# A minibinder for a LuxR family transcriptional regulator

The binder covered a surface of β-strands and neighbouring loops on a LuxR family transcriptional regulator from Pseudonocardiaceae. That surface mixed hydrophobic side chains with threonines, arginines and acidic residues. All structures and binding effects here were computed rather than measured, and may be mistaken.

Target sequence: MTATEHYTVVSLGALAAELLEQARTQHARRTARTVVSSTSMRATVIALAEGAQLAEHDAPAAATVHVLTGRVRLHTEDREWMLEGGELVQVPPQRHGLDALTDATVLLTVALR

Starting 64-residue binder: DKNFNRDLSDEQYEKIKKIIKKHGLKPKSKSTVEFVPFIFSPDGDDDYDEDEFIKFLKVMGAVQ

Here is the predicted structure of the unmutated complex.
Amino acid sequence: MTATEHYTVVSLGALAAELLEQARTQHARRTARTVVSSTSMRATVIALAEGAQLAEHDAPAAATVHVLTGRVRLHTEDREWMLEGGELVQVPPQRHGLDALTDATVLLTVALR
Amino acid sequence: DKNFNRDLSDEQYEKIKKIIKKHGLKPKSKSTVEFVPFIFSPDGDDDYDEDEFIKFLKVMGAVQ
């Protein structure tokens, strides 16, 4: 077995800036791009213009949110986490949502197995 | 809430519901089912592995 030559290095800083520009012009004020997709994991960069939200949704079994730029509020029914660039938290097991307190970008990583 | 994501067309959502039903499952919540395509197939590629899509829906808590 050999290492694949098609693994792509992603500049998260450059991608985050690109996606934020796109998010500011879209009606929903958010956009995303999956940068890793394999049988074991997925990683997606999500850009949210200030004030944009991901509505509350069910939790994956195992995932993290890593803030690349800006500030976000991760919240459940009875708790919240204020996160800024450089910070990471495991996604809580309850239904949760994400609010962009500034223009923000995050990396969502989901374990599939 | 008026900030709820409605990026999917009615046709796209009905297609996903049919796939879920075909695999013997039900949507757990509309918001979660709508979130998954946002991060699973961003380029709108229709040629994807249905079993992998269903597996991802389960991982994300979108179906029951």

Each round mutated the parent, meaning the best binder so far, and mutations were carried forward only when the variant improved on it.

## Round 1

What happened to predicted binding with Ser29Trp/Met60Arg was that it went down. Binder Ser29 had hydrogen-bonded to target Arg95, and binder Met60 had rested on target Pro60 and Val110. The variant could not be placed reliably, perhaps because it lost a hydroxyl and brought charge to a nonpolar patch.

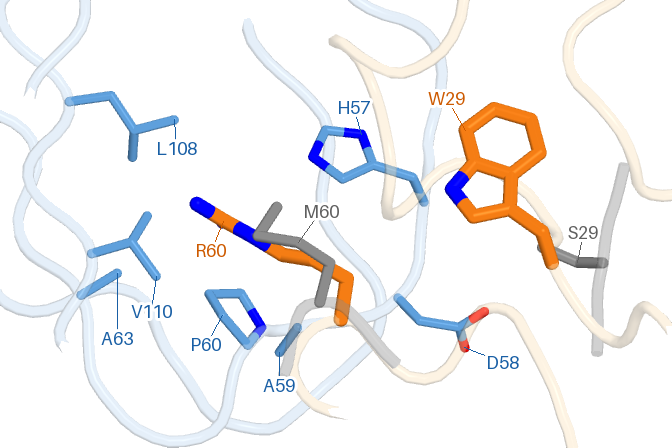
Met60Arg and Ser29Trp overlaid on the parent's pose, with old side chains gray, new ones orange and target residues, including Asp58, Pro60 and Val110, blue. Each close-up shows one of several predicted models, with close polar atoms joined by dashes; the text goes by what most predictions agree on, which may be fewer bonds.

## Round 2

The thing to know about Phe35Val/Phe38Glu/Pro42Arg/Phe56Asn was that it weakened the modelled interaction. The binder's three phenylalanines had covered target residues including Leu54, Ile46 and Leu112, respectively. No dependable pose emerged, plausibly because so much hydrophobic surface went at once.

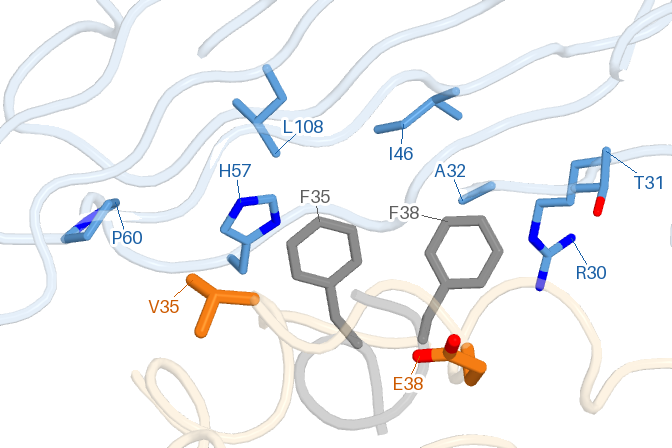
Phe38Glu and Phe35Val near target Arg30, Ile46, His57 and Leu108.

## Round 3

For Phe35Ser/Phe38Tyr, the computed consequence was poorer binding. Binder Phe35 had lain against target Leu54, His57 and Leu108, and binder Phe38 against target Arg30, Thr31, Ala32 and Ile46. The new placement was uncertain; either the missing ring or tyrosine's added hydroxyl could have disturbed this packing.

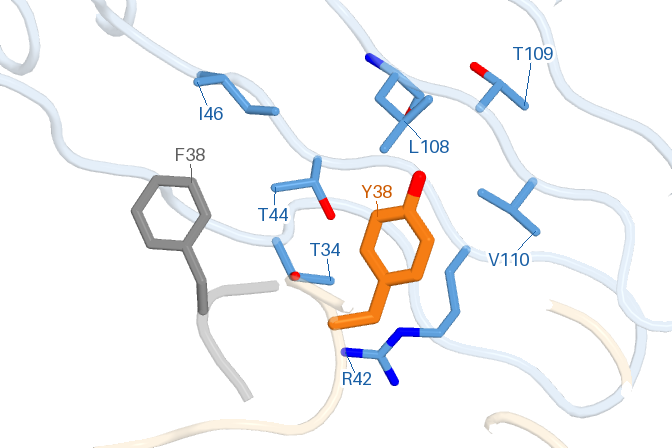
Phe38Tyr overlaid on the parent's pose, with target Thr44, Ile46 and Leu108.

## Round 4

With Ser31Val/Phe56Tyr/Val59Leu/Gly61Lys, predicted binding fell. Valine could not keep binder Ser31's side-chain hydrogen bonding near target Glu56 and Arg95, and binder positions 56 and 59 both grew beside target Leu112. Without a trustworthy pose, lost bonds and crowding remained only possibilities.

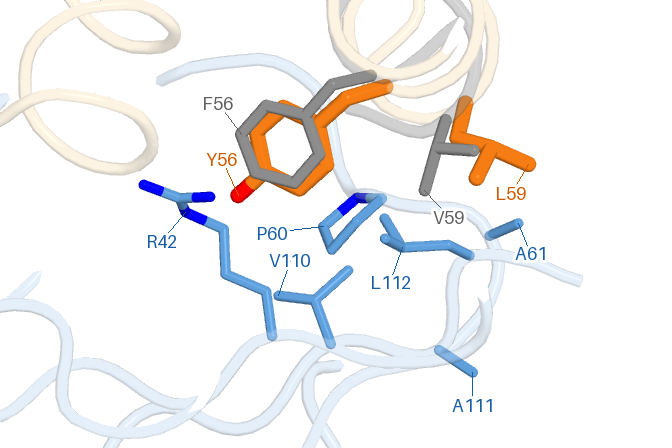
Val59Leu and Phe56Tyr beside target Arg42, Ala61 and Leu112.

## Round 5

Asn5Phe/His23Phe/Thr32Ser/Val59Ala weakened the predicted interaction. Binder Asn5 had hydrogen-bonded to target Arg30, while binder Thr32 had nestled against target His57 and Asp58, bonding to the latter. The variant had no settled position, and losing the asparagine's amide or the threonine's methyl may have contributed.

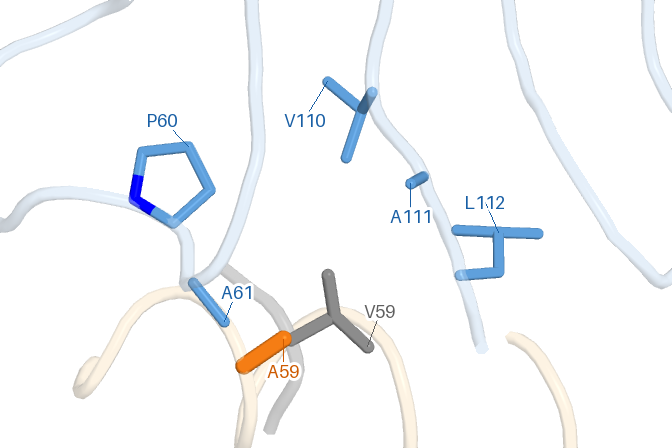
Val59Ala overlaid on the parent's pose, near target Pro60, Ala61 and Leu112.

## Round 6

The consequence of Asn5Phe/Phe35His was that modelled binding worsened. The binder gave up the amide that had bonded to target Arg30 and offered a more polar ring to target Leu54 and Leu108. Either might explain why no convincing complex formed.

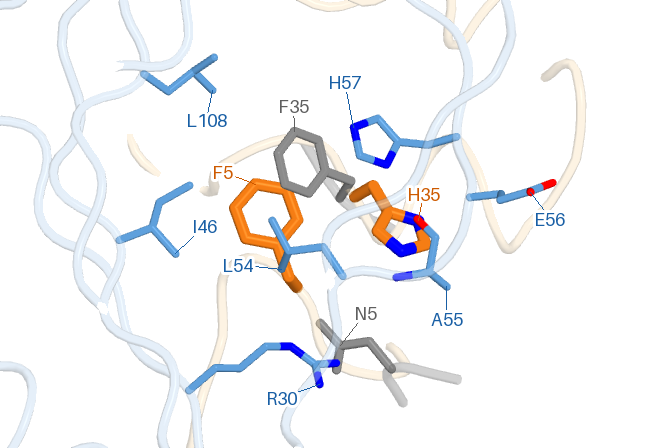
Asn5Phe and Phe35His overlaid on the parent's pose, near target Arg30, Leu54 and His57.

## Round 7

What happened with Arg6Asp/Val59Ala was that predicted binding rose sharply, making this variant the parent. Like valine, binder Ala59 touched target Leu112 and shared a backbone hydrogen bond with target Ala61. Binder position 6 had no steady contact before or after, but its neighbour Asp7 gained a salt bridge to target Arg30. Binder Lys55 also reached target Thr39 and Leu112, while binder Ile39 lost a backbone bond to target Arg42. Reversing a positive charge may have eased the loop's approach to the target's Arg30, although neither mutation was tested alone.

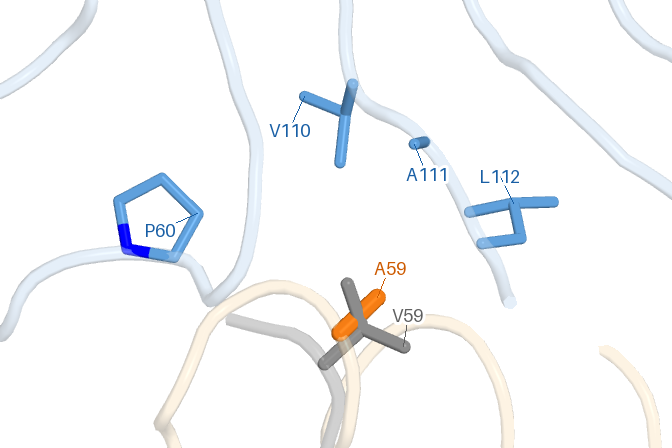
Val59Ala beside target Pro60, Val110 and Leu112.

## Round 8

The point about Asn3Tyr/Leu25Tyr/Thr32Ser/Phe35Leu was that it greatly weakened the computed interaction. Binder Ser32 only grazed target His57 and lost threonine's hydrogen bonds to target Asp58. Binder Leu35 still met target Leu54 and His57, and neither tyrosine made lasting contact, but binder Ile39 lost backbone bonds to target Thr34 and Thr44. The smaller side chains may have seated the binder's second helix less well.

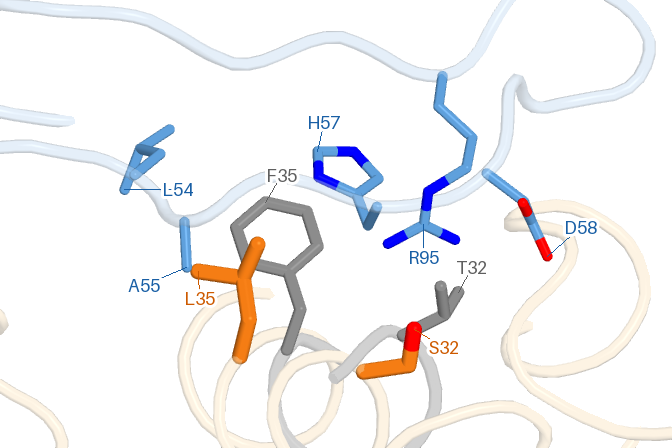
Thr32Ser and Phe35Leu beside target Leu54, His57 and Asp58.

## Round 9

For Ser9Thr/Ile39Val/Ser41Phe/Pro42Ala, the predicted result was improved binding, and all four were carried forward. Binder Ala42 settled against target Ala32 and Arg33, where proline had made no steady contact. Binder Val39 stayed on target Thr44 and Ile46, though without the backbone bond to Thr44, and binder Phe35 regained target Leu108. Binder positions 9 and 41 remained uninvolved, so a closer fit at 39 and 42 seemed the likelier cause.

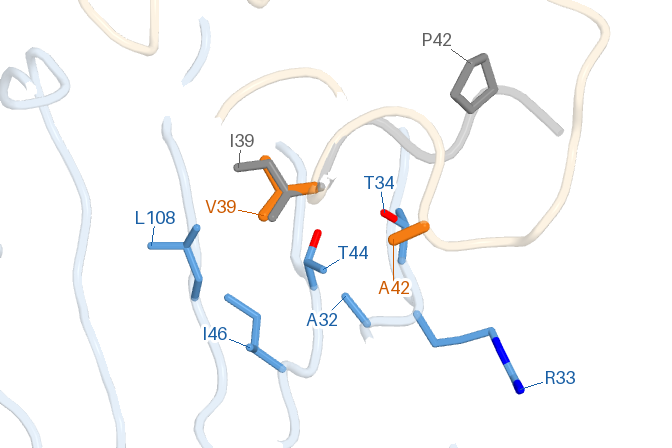
Ile39Val and Pro42Ala beside target Ala32, Arg33, Thr44 and Ile46.

## Round 10

With Lys28Ala/Phe40Glu, expected binding dropped steeply. Binder Lys28 had leaned on target Asp58, and binder Phe40 on target Arg42. Glutamate might have paired with that arginine, yet no reliable pose resulted, suggesting that the ring, the lysine or both mattered more.

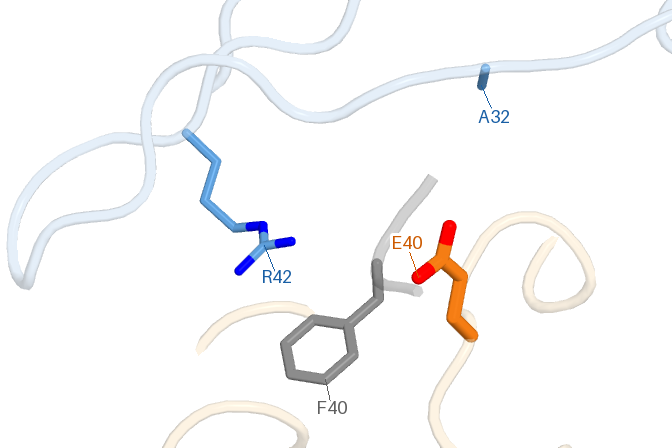
Phe40Glu overlaid on the parent's pose, with target Ala32 and Arg42.

## Round 11

Asp7Trp/Ser31Lys/Ala42Asp/Phe56Val severely weakened the modelled interaction. It removed the salt bridge to target Arg30, put a positive charge where serine had bonded to target Arg95, and altered packing on target Ala32 and Leu112. The pose was unresolved, and these possible costs could not be separated.

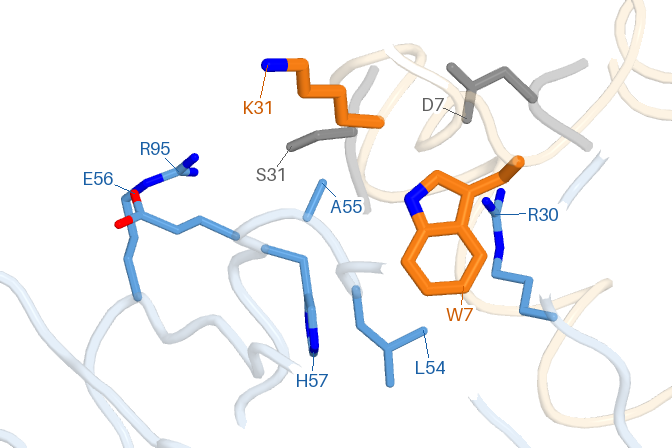
Asp7Trp and Ser31Lys near target Arg30, Glu56 and Arg95.

## Round 12

The consequence of Asp6Leu/Asp7Ala was much poorer predicted binding. In the parent, binder Asp6 by now touched target His27 and hydrogen-bonded to the backbone of target Ala28. Leucine merely brushed target Arg30, alanine lost the salt bridge to it, and binder Asn5 let go of target Thr31. Together, the two aspartates appeared to anchor this loop.

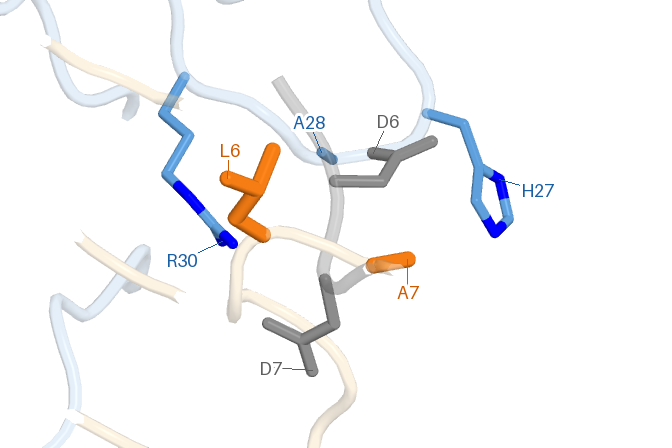
Asp6Leu and Asp7Ala near target His27, Ala28 and Arg30.

## Round 13

What happened to computed binding with Asn5Gly/Asp6Lys/Phe35Tyr/Phe56Tyr was that it fell a long way. The binder's loop lost side chains that had held target Thr31, His27 and Ala28, while two rings facing target leucines gained hydroxyls. Both changes could have hurt, but no credible pose was available to show how.

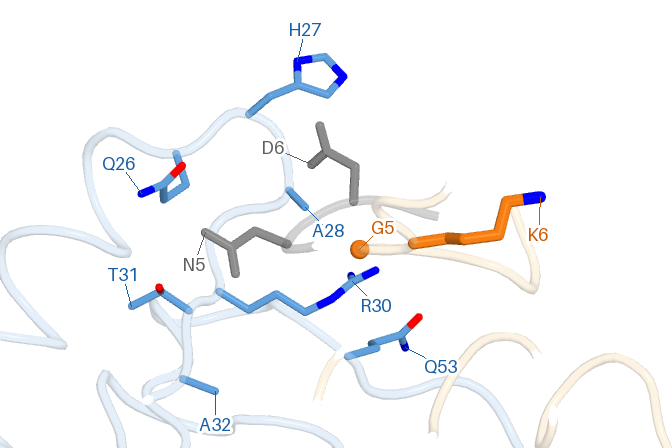
Asn5Gly and Asp6Lys overlaid on the parent's pose, near target His27, Ala28 and Thr31.

## Round 14

The thing to know about Asn5Thr/Lys28Arg was that it left the predicted interaction about the same, so the parent stayed. Binder Thr5 still touched target Thr31, trading the hydrogen bond there for a backbone bond to target Arg30. Binder Arg28 lay against target Asp58 as lysine had. Similar chemistry probably preserved the fit.

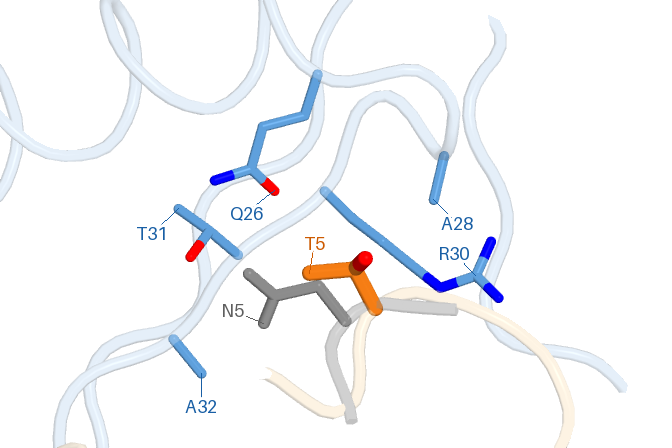
Asn5Thr beside target Gln26, Arg30 and Thr31.

## Round 15

For Asp7Ser/Thr32Ser/Val39Ile/Ala42Pro, the modelled result was worse binding. Binder Ser7 lacked the salt bridge to target Arg30, binder Ser32 kept a bond to target Asp58 but lost threonine's packing, and binder Pro42 missed target Arg33. Binder Ile39 matched valine's contacts. Gains elsewhere, including a bond from binder Asn5 to target Gln26, apparently did not compensate.

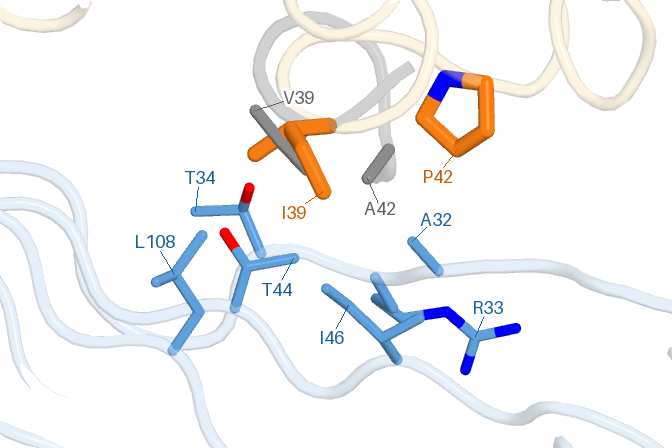
Val39Ile and Ala42Pro beside target Ala32, Arg33 and Thr44.

## Round 16

With Phe40Tyr/Asp45Ser, predicted binding went up, and the variant became the parent. Binder Tyr40 kept phenylalanine's packing and backbone bond with target Arg42, while binder position 45 had no stable contact either way. Binder Asn5 gained bonds to target Gln26 and Arg30, and binder Val39 to target Arg42. However, binder Glu52 lost its salt bridge to that arginine, and binder Phe56 left target Val110. The mutated residues' own contacts did not explain the improvement.

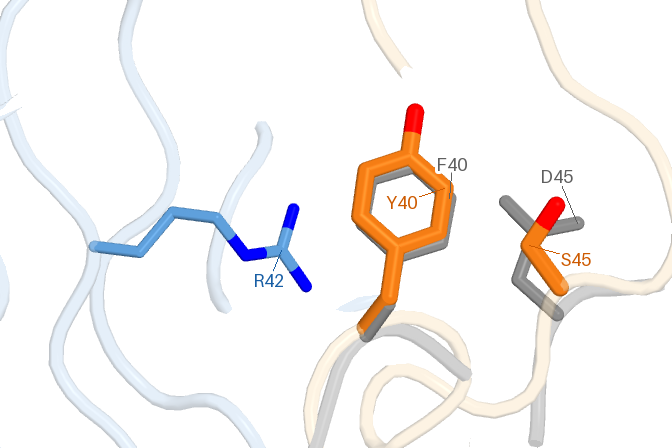
Phe40Tyr and Asp45Ser with target Arg42.

## Round 17

Asn5Phe/Asp7Asn/Phe35Thr/Val39Asp greatly weakened the expected interaction. The binder lost its amide at target Gln26 and Thr31, its charge at target Arg30 and its ring at target Leu54. Placement became unreliable, and burying an aspartate near target Thr44 may have added to the cost.

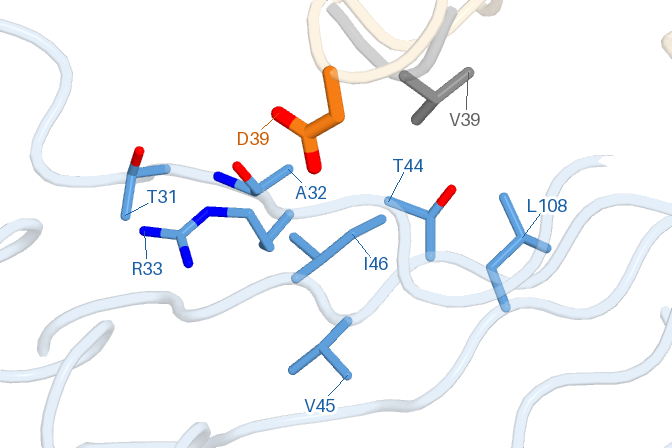
Val39Asp overlaid on the parent's pose, near target Thr44, Ile46 and Leu108.

## What the predictions favored

The best design came from round 16 and was predicted to bind far better than the start, with a confidently modelled interface. It carried Arg6Asp/Ser9Thr/Ile39Val/Phe40Tyr/Ser41Phe/Pro42Ala/Asp45Ser/Val59Ala.

Final sequence: DKNFNDDLTDEQYEKIKKIIKKHGLKPKSKSTVEFVPFVYFADGSDDYDEDEFIKFLKAMGAVQ

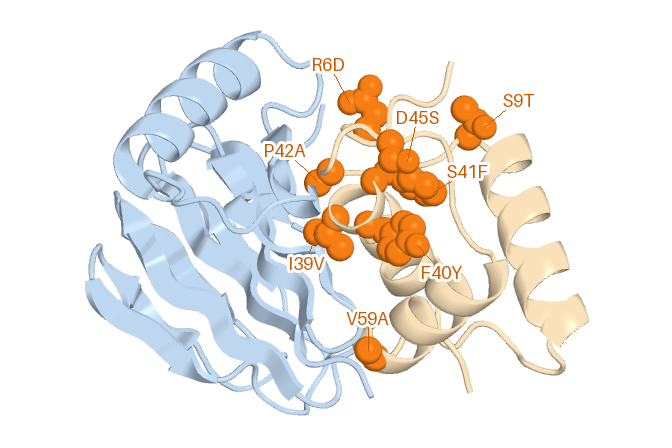
The final complex, with the target pale blue, the binder pale orange and side chains that differ from the start as orange spheres.

Because mutations always came in groups, preferences at single positions were inferred. Around target Gln26 to Thr31, the predictions favored a polar, acidic binder loop: asparagine or threonine at 5 and aspartates at 6 and 7. Facing target Asp58 and Arg95, they favored lysine or arginine at binder position 28 and the hydroxyls of binder Ser29, Ser31 and Thr32.

Across the target's strands, they favored binder phenylalanines at 35, 38 and 56, valine at 39, an aromatic ring at 40 against target Arg42, and a small alanine at 42. Binder Lys55, Ala59 and Met60 completed the cover of target Leu112 and Val110. Variants fared worse when they removed the loop's aspartates, shrank Thr32, made the rings at 35, 38 or 56 smaller or more polar, or put charge at binder positions 39, 40, 42 or 60.